The target is a RimJ/RimL family protein N-acetyltransferase from Bacillaceae. Its site for the binder is a pair of strands joined by a short loop.

Target sequence: MHNLITSLKNLIQRGSFITLIPYSNEYAADIVKLRNTDRARYYLHQGFEATVETQMAWTREYIEKTNDIYWVIQCNETKQIIGSTSLYEITHLQCEKGRLVIDEKVASCKPYVLEAEIMIIKVAFEKLQLKKIITSTRYDNGKMESINKRLGFVQYGFHDIRGVQYNDFVLEQENFNSKPFEKILSHWLKRGE

Starting minibinder: MTLVEKAKRVFKENGIDLDEVAKKAIRIVLWEKEGDTVTFILYIMDENGEYVLQKAVKQPKNQ

Predicted structure:
């Protein structure tokens, strides 16, 4: 498990619209810009403003972790960093999916989030051979909740922190089916020709 | 009915006002064994930052 996670933290994975690149300090400034938007701070429950210095401090701790894989999302067309996502709290049975950010200026241009999320779910189920993925979304993030439900996530609970409610979802490995989404991605590719 | 609305009803019927206890950090989890009942489990965060089980309420799956 740890050798595989270390290997994945060095593996670039190219999709149709995006490429997942393992996070490093090379991308710290991009992450700070993305995370300091009002939308990202709101949905990530980030009460502080990130700086390159605080992000690089986080990187020093992150590189030592053997249960956390953080990616930046690169747009294939522009080569710009347009988001981030992660699998963390990785055990032999399960992980959590989170730290998703997308640049709202481009979010609706192509199915970037859908592709990125399918790719990391496949990392969890196919490469890491986990049995389930857990994720939480703020109660009013209907867009992300809709995507999660379409991917097969089912609500198993909720939690409330300082008056903010989050809905808790689980995806069982046996309930994941990527084929309908691969068809959606294929349809978008035809539009681009 | 949302899961949150259902949980509020279930705990209120068992003497707990979730709106009042949610002034602290809380977590509600559904536990399902065998598929014919569901258990609503309420955790409340203590002063040490630990979620501690406060109440479990068993319900028929279709309530």
């Amino acid at each position: 498990m740890h050798n595989l996670i270390t290997s994945l933290k060095n593996l670039i994975q190219r999709g149709s619209f995006i490429t997942l690149i393992p996070y490093s300090n090379e991308y710290a400034a991009d992450i700070v810009k993305l995370r300091n938007t009002d939308r990202a701070r709101y949905y990530l429950h980030q009460g502080f403003e990130a700086t390159v210095e605080t992000q690089m401090a986080w990187t020093r701790e992150y590189i030592e972790k053997t249960n956390d894989i953080y990616w930046v999302i690169q747009c294939n067309e522009t080569k710009q960093i347009i988001g981030s996502t992660s699998l963390y709290e990785i055990t032999h049975l399960q992980c959590e999916k989170g730290r998703l950010v997308i640049d709202e200026k481009v979010a609706s241009c192509k199915p970037y989030v859908l592709e990125a999320e399918i790719m990391i779910i496949k990392v969890a189920f196919e490469k890491l051979q986990l049995k389930k993925i857990i994720t939480s979304t703020r109660y009013d993030n209907g867009k992300m909740e809709s995507i999660n439900k379409r991917l097969g996530f089912v609500q198993y609970g909720f939690h409330d922190i300082r008056g903010v409610q989050y809905n808790d979802f689980v995806l069982e490995q046996e309930n994941f089916n990527s084929k309908p989404f691969e068809k959606i991605l294929s349809h978008w590719l035809k539009r681009g020709e | 009915m949302t899961l949150v609305e259902k949980a509020k009803r279930v705990f209120k019927e068992n003497g707990i006002d979730l709106d009042e206890v949610a002034k602290k950090a809380i977590r509600i989890v559904l536990w399902e064994k065998e598929g014919d009942t569901v258990t609503f489990i309420l955790y409340i965060m203590d002063e040490n930052g630990e979620y501690v089980l406060q109440k479990a309420v068993k319900q028929p799956k279709n309530q």

All structures, and every gain or loss in binding described here, come from computation and have not been checked by experiment.

The binder has 63 residues, so all three-digit positions belong to the target. Initially, binder Ile26, Ile28 and Leu30, on the first strand, form backbone hydrogen bonds with target Asp160, Phe158 and Tyr156, respectively. Leu3, Val4 and Ala7, on the first helix, gather around Phe158.

What does mutating leucine 30 to arginine do to the starting design?

Result: It ranks far worse. Leu30 pairs with the backbone of target Tyr156, whereas the variant cannot be placed reliably. Arginine has the same backbone groups, so its long, charged side chain is the likely difficulty.

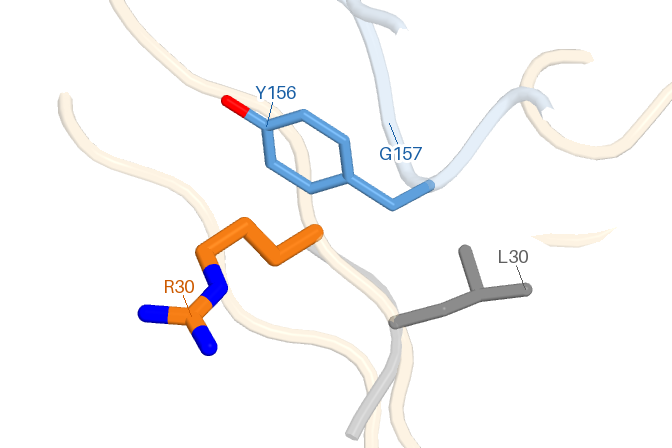
Leucine 30 to arginine, overlaid on the earlier pose, with the old side chain gray, the new one orange, and target Tyr156 and Gly157 blue. The close-ups each come from a single predicted structure, whose polar contacts are dashed; the text counts only contacts that most of the models share.

How about valine 4 to leucine together with isoleucine 26 to leucine?

Result: The pair ranks far worse. Val4 rests against target Phe158 and Gln165, and Ile26 against Asp160, but with the leucines no dependable binding arrangement emerges. Both mutations preserve hydrophobicity, suggesting that shape matters at one position or both.

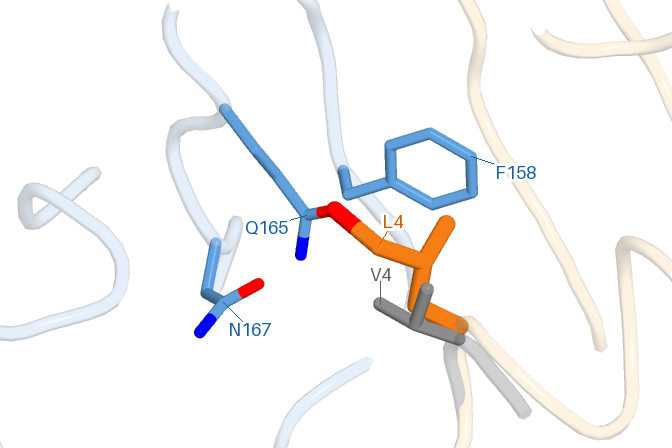
Valine 4 to leucine, with target Phe158, Gln165 and Asn167.

What follows from tyrosine 51 to histidine, on the third strand?

Result: The ranking is far worse, and the binder's placement becomes uncertain. Tyr51 only grazes target Ile161, so its contacts do not explain the loss.

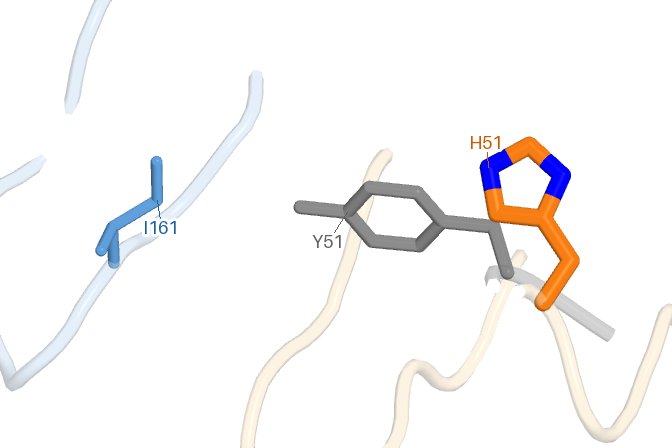
Tyrosine 51 to histidine, overlaid on the earlier pose, with target Ile161.

In the first helix, how does alanine 7 to arginine fare?

Result: It too ranks far worse. Alanine's methyl group lies against target Phe158, and the variant has no trustworthy pose. Arginine may be too large or too polar for that spot.

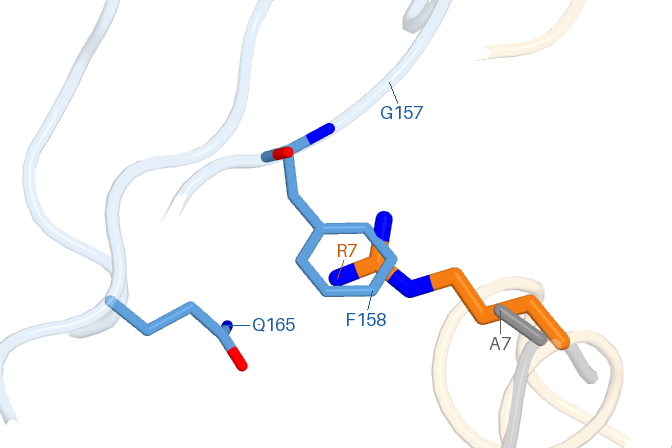
Alanine 7 to arginine, overlaid on the earlier pose, with target Gly157, Phe158 and Gln165.

And leucine 3 to tyrosine, one helical turn away?

Result: This round ranks worse. Leu3 fits against target Gln155, Gly157 and Phe158, while tyrosine leaves the docking in doubt, perhaps because its rigid ring needs more room.

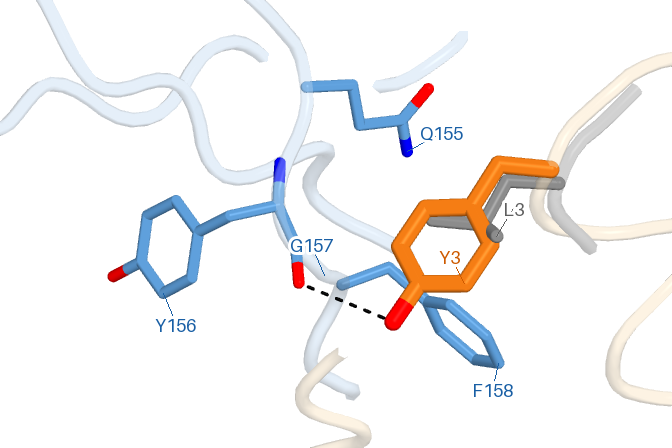
Leucine 3 to tyrosine, with target Gln155 through Phe158.

What if alanine 22 to arginine, in the second helix, accompanies leucine 30 to isoleucine?

Result: The design ranks far better and becomes the running best, carrying both mutations forward. Ala22 touches only target Asp160. Arg22 forms a salt bridge with that acidic residue, hydrogen bonds to Gln165 and lies against Phe158. Ile30 keeps the backbone bond to Tyr156.

Elsewhere, binder Ile26 and Tyr51 gain hydrogen bonds with Asp160, and Val4 loses contact with Gln165. The charge pairing is a plausible source of the predicted gain, but neither mutation is tested alone.

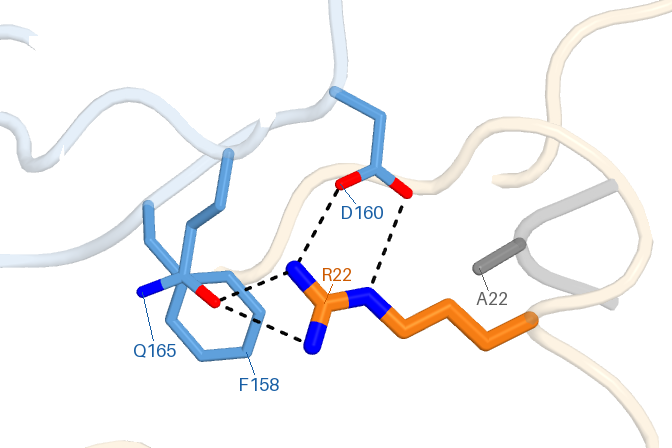
Alanine 22 to arginine, with target Phe158, Asp160 and Gln165.

How does leucine 3 to tyrosine behave in this new setting?

Result: It ranks far worse than the running best. Tyrosine meets target Gln155 and Phe158 as leucine does, but Arg22 leaves Phe158 and the newly gained hydrogen bonds to Asp160 disappear. Extra bulk here may disturb distant parts of the interface.

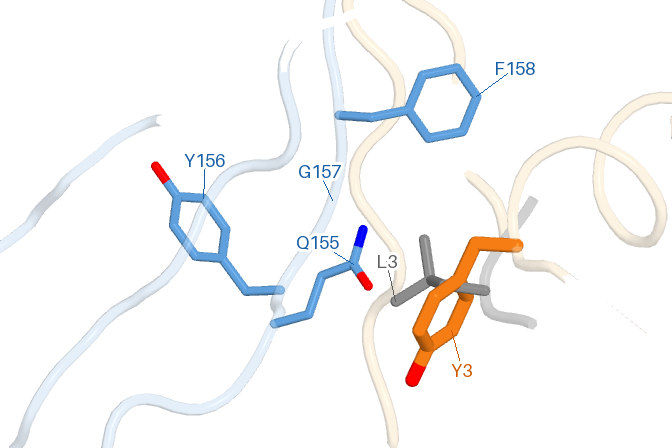
Leucine 3 to tyrosine, beside target Gln155, Tyr156, Gly157 and Phe158.

What comes of arginine 22 to histidine plus arginine 27 to leucine, the latter on the first strand?

Result: Together they rank far worse. His22 touches target Asp160 and Gly163 without arginine's salt bridge. Position 27 gives up a hydrogen bond to His159 and a salt bridge with Asp168, pairing instead with the Asp160 backbone. The binder shifts, so that Val29 pairs with Phe158 and Leu3 loses its contacts. The lost charge pairs may matter, though the two mutations' effects cannot be separated.

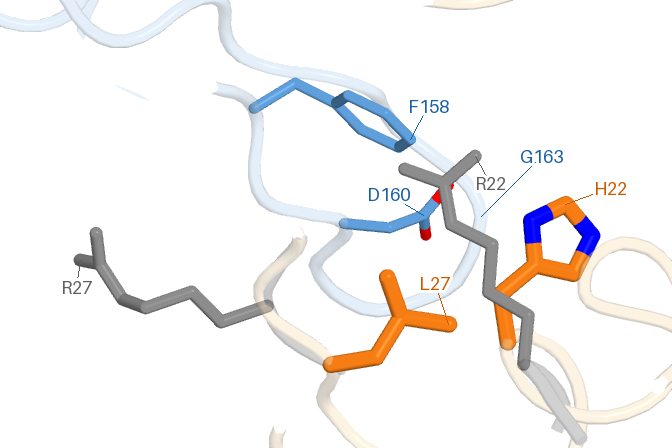
Arginine 22 to histidine and arginine 27 to leucine, with the old binder overlaid on the new pose beside target Phe158, Asp160 and Gly163.

Where does leucine 3 to serine, combined with lysine 24 to histidine in the second helix, leave the design?

Result: It ranks far worse. Serine replaces leucine's packing against target Gln155 and Phe158 with a hydrogen bond to Gln155. Position 24 only skims Asp160 either way. Lost hydrophobic contact is a reasonable guess at the cause, but histidine may contribute.

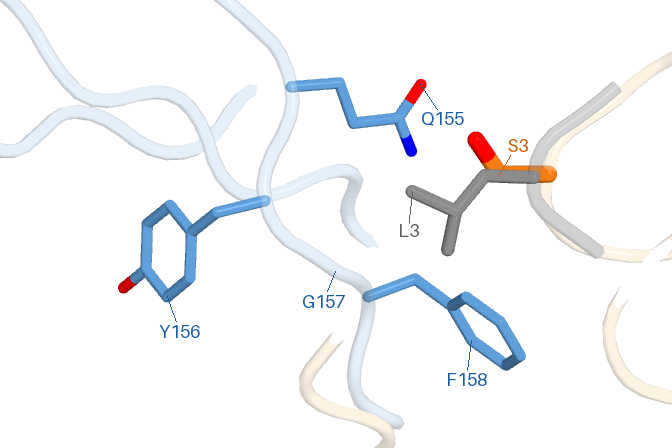
Leucine 3 to serine, with target Gln155 through Phe158.

What about arginine 27 to phenylalanine on its own?

Result: This ranks better and joins the running best. In place of arginine's links to target His159 and Asp168, Phe27 lies against Phe158 and Asp160 and pairs with the Asp160 backbone. The pose moves: Arg22 leaves Phe158 and bonds to the Gly163 backbone, Ile26 meets Ile161, and Leu3 comes away from Gln155 and Phe158.

Aromatic packing may favor this realignment. Leucine makes the same backbone bond in a variant that ranks far worse, but that variant also lacks Arg22.

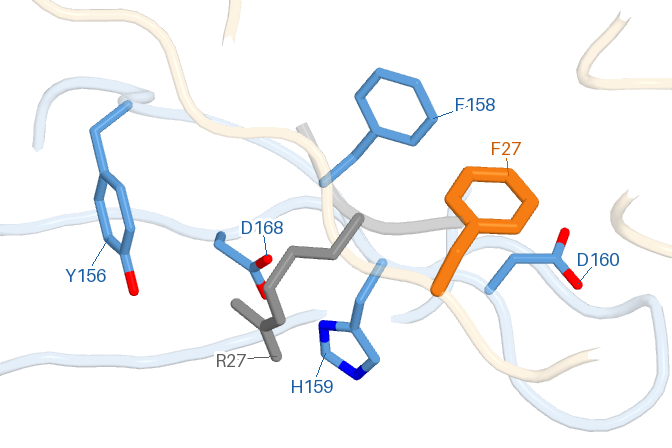
Arginine 27 to phenylalanine, with target Tyr156, Phe158, His159, Asp160 and Asp168.

Farther along that strand, what does tryptophan 31 to tyrosine do?

Result: The variant ranks far worse. In the shifted pose, Trp31 spreads across target Gln155 through Phe158 and hydrogen bonds to the backbones of Gln155 and Tyr156. Tyrosine retains only the Tyr156 bond. New contacts from binder Leu3, Val4 and Ala7 apparently cannot make up the difference.

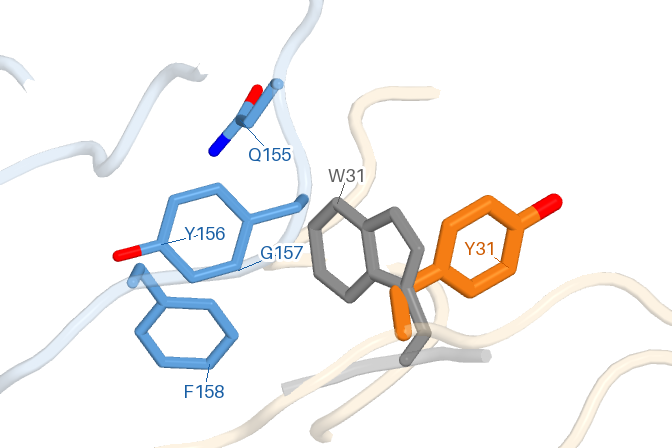
Tryptophan 31 to tyrosine, with target Gln155 through Phe158.

Back in the first helix, how does valine 4 to tryptophan compare?

Result: It ranks far worse. Either residue touches target Phe158, and Ala7 now does too, but Arg22 and Trp31 lose their hydrogen bonds to the Gly163 and Gln155 backbones. The large ring may nudge the binder out of alignment.

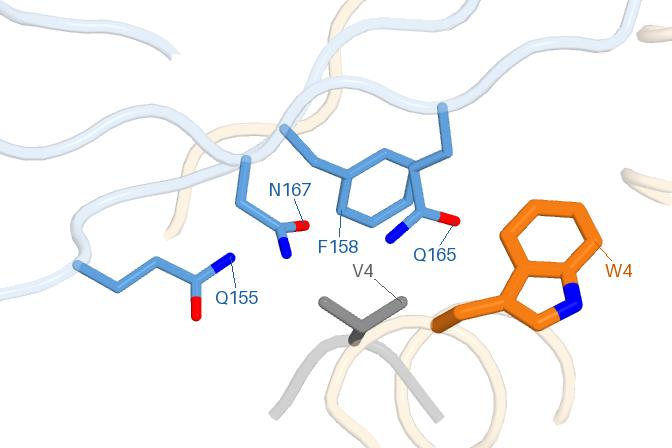
Valine 4 to tryptophan, with target Gln155, Phe158, Gln165 and Asn167.

What is the effect of isoleucine 28 to lysine, on the first strand?

Result: The ranking is better, and Lys28 enters the running best. Both side chains lean on target His159, so the contacts offer no clear explanation. A positive charge may suit the neighborhood of Asp168, although no salt bridge appears.

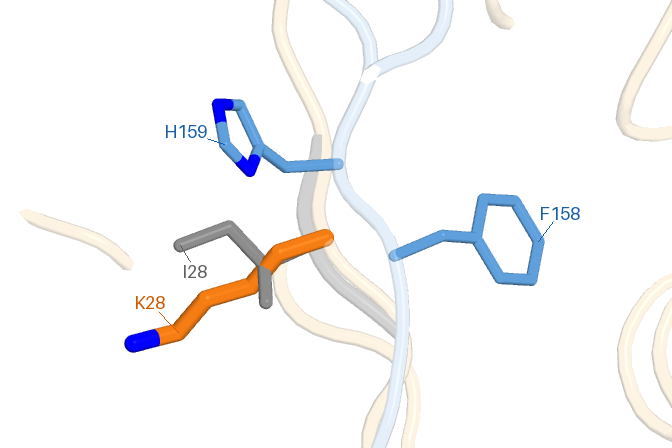
Isoleucine 28 to lysine, with target Phe158 and His159.

How does the design respond to tyrosine 51 to tryptophan?

Result: It ranks about the same, and tyrosine stays. Tyr51 now just brushes target His159, and tryptophan makes no lasting contact, suggesting that this position is peripheral in the current pose.

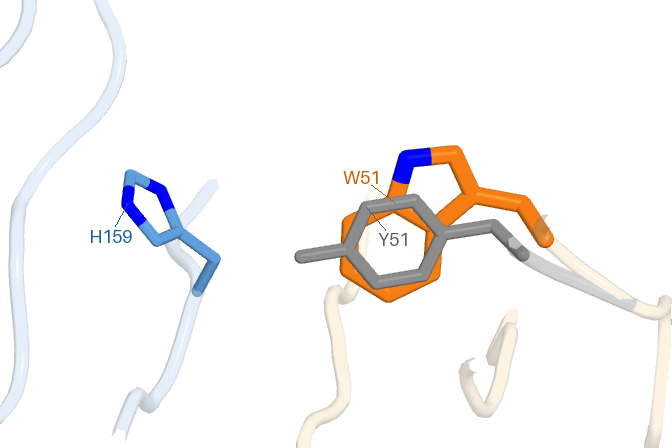
Tyrosine 51 to tryptophan, with target His159.

What happens on mutating lysine 28 to arginine?

Result: The ranking is essentially unchanged, so lysine remains. Arginine keeps the contact with target His159, adds a hydrogen bond to it and forms a salt bridge with Asp168. Added polar contacts need not improve predicted binding, possibly because they replace good interactions with water.

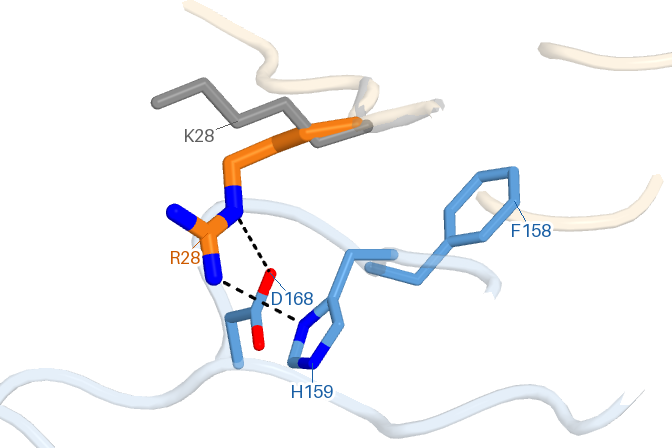
Lysine 28 to arginine, with target Phe158, His159 and Asp168.

How do arginine 22 to histidine and tryptophan 31 to phenylalanine do together?

Result: They rank worse. Both positions keep their packing partners, and the backbone pairing with target Tyr156 survives. However, position 22 loses its Asp160 salt bridge and Gly163 hydrogen bond, while phenylalanine, lacking tryptophan's ring NH, makes no hydrogen bond to Gln155. Either mutation, or both, could be responsible.

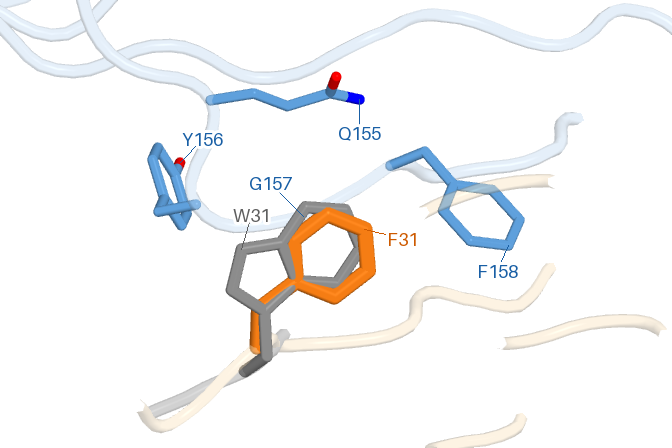
Tryptophan 31 to phenylalanine, with target Gln155 through Phe158.

In the second helix, what does leucine 18 to tyrosine bring?

Result: This round ranks worse. Leucine scarcely reaches target Phe158, whereas tyrosine settles against it and hydrogen bonds to Asp160. These added contacts leave the decline unexplained.

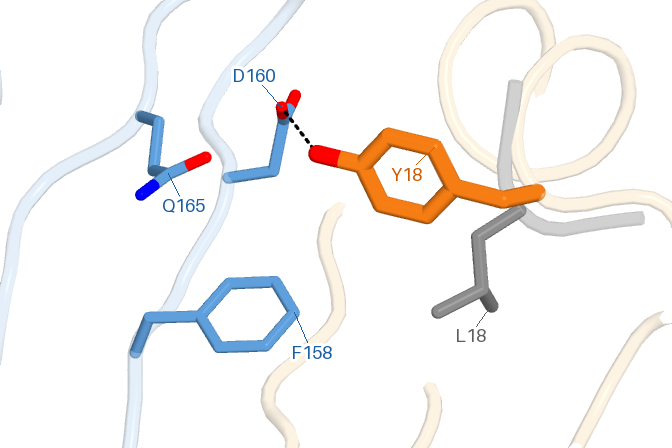
Leucine 18 to tyrosine, with target Phe158, Asp160 and Gln165.

The best design overall combines alanine 22 to arginine, arginine 27 to phenylalanine, isoleucine 28 to lysine and leucine 30 to isoleucine. It ranks far better than the start, with a confidently predicted interface.

Final sequence: MTLVEKAKRVFKENGIDLDEVRKKAIFKVIWEKEGDTVTFILYIMDENGEYVLQKAVKQPKNQ

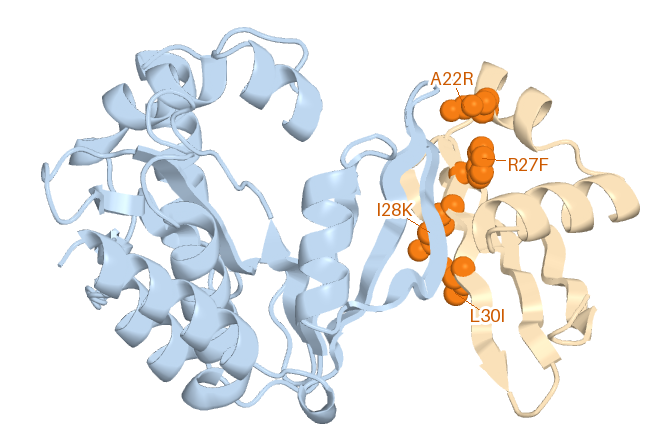
The final complex, with the target pale blue, the binder pale orange, and side chains that differ from the start as orange spheres.

Against this target, the predictions favor a binder strand whose positions 27, 29 and 31 pair with the backbones of target Asp160, Phe158 and Tyr156. They favor surrounding Phe158 with mostly hydrophobic side chains: compact Val4 and Val29, aromatic Phe27 and broad Trp31, which also bonds to the Gln155 backbone. Around this center, the preferred design has arginine at 22 to meet Asp160 and Gly163, lysine or arginine at 28 beside His159, and isoleucines at 26 and 30 against Ile161 and Tyr156.

The predictions argue against larger residues at binder positions 3, 4, 7 and 18, tyrosine at 31 and, in the starting pose, arginine at 30 or histidine at 51. They also disfavor the combinations that give up Arg22.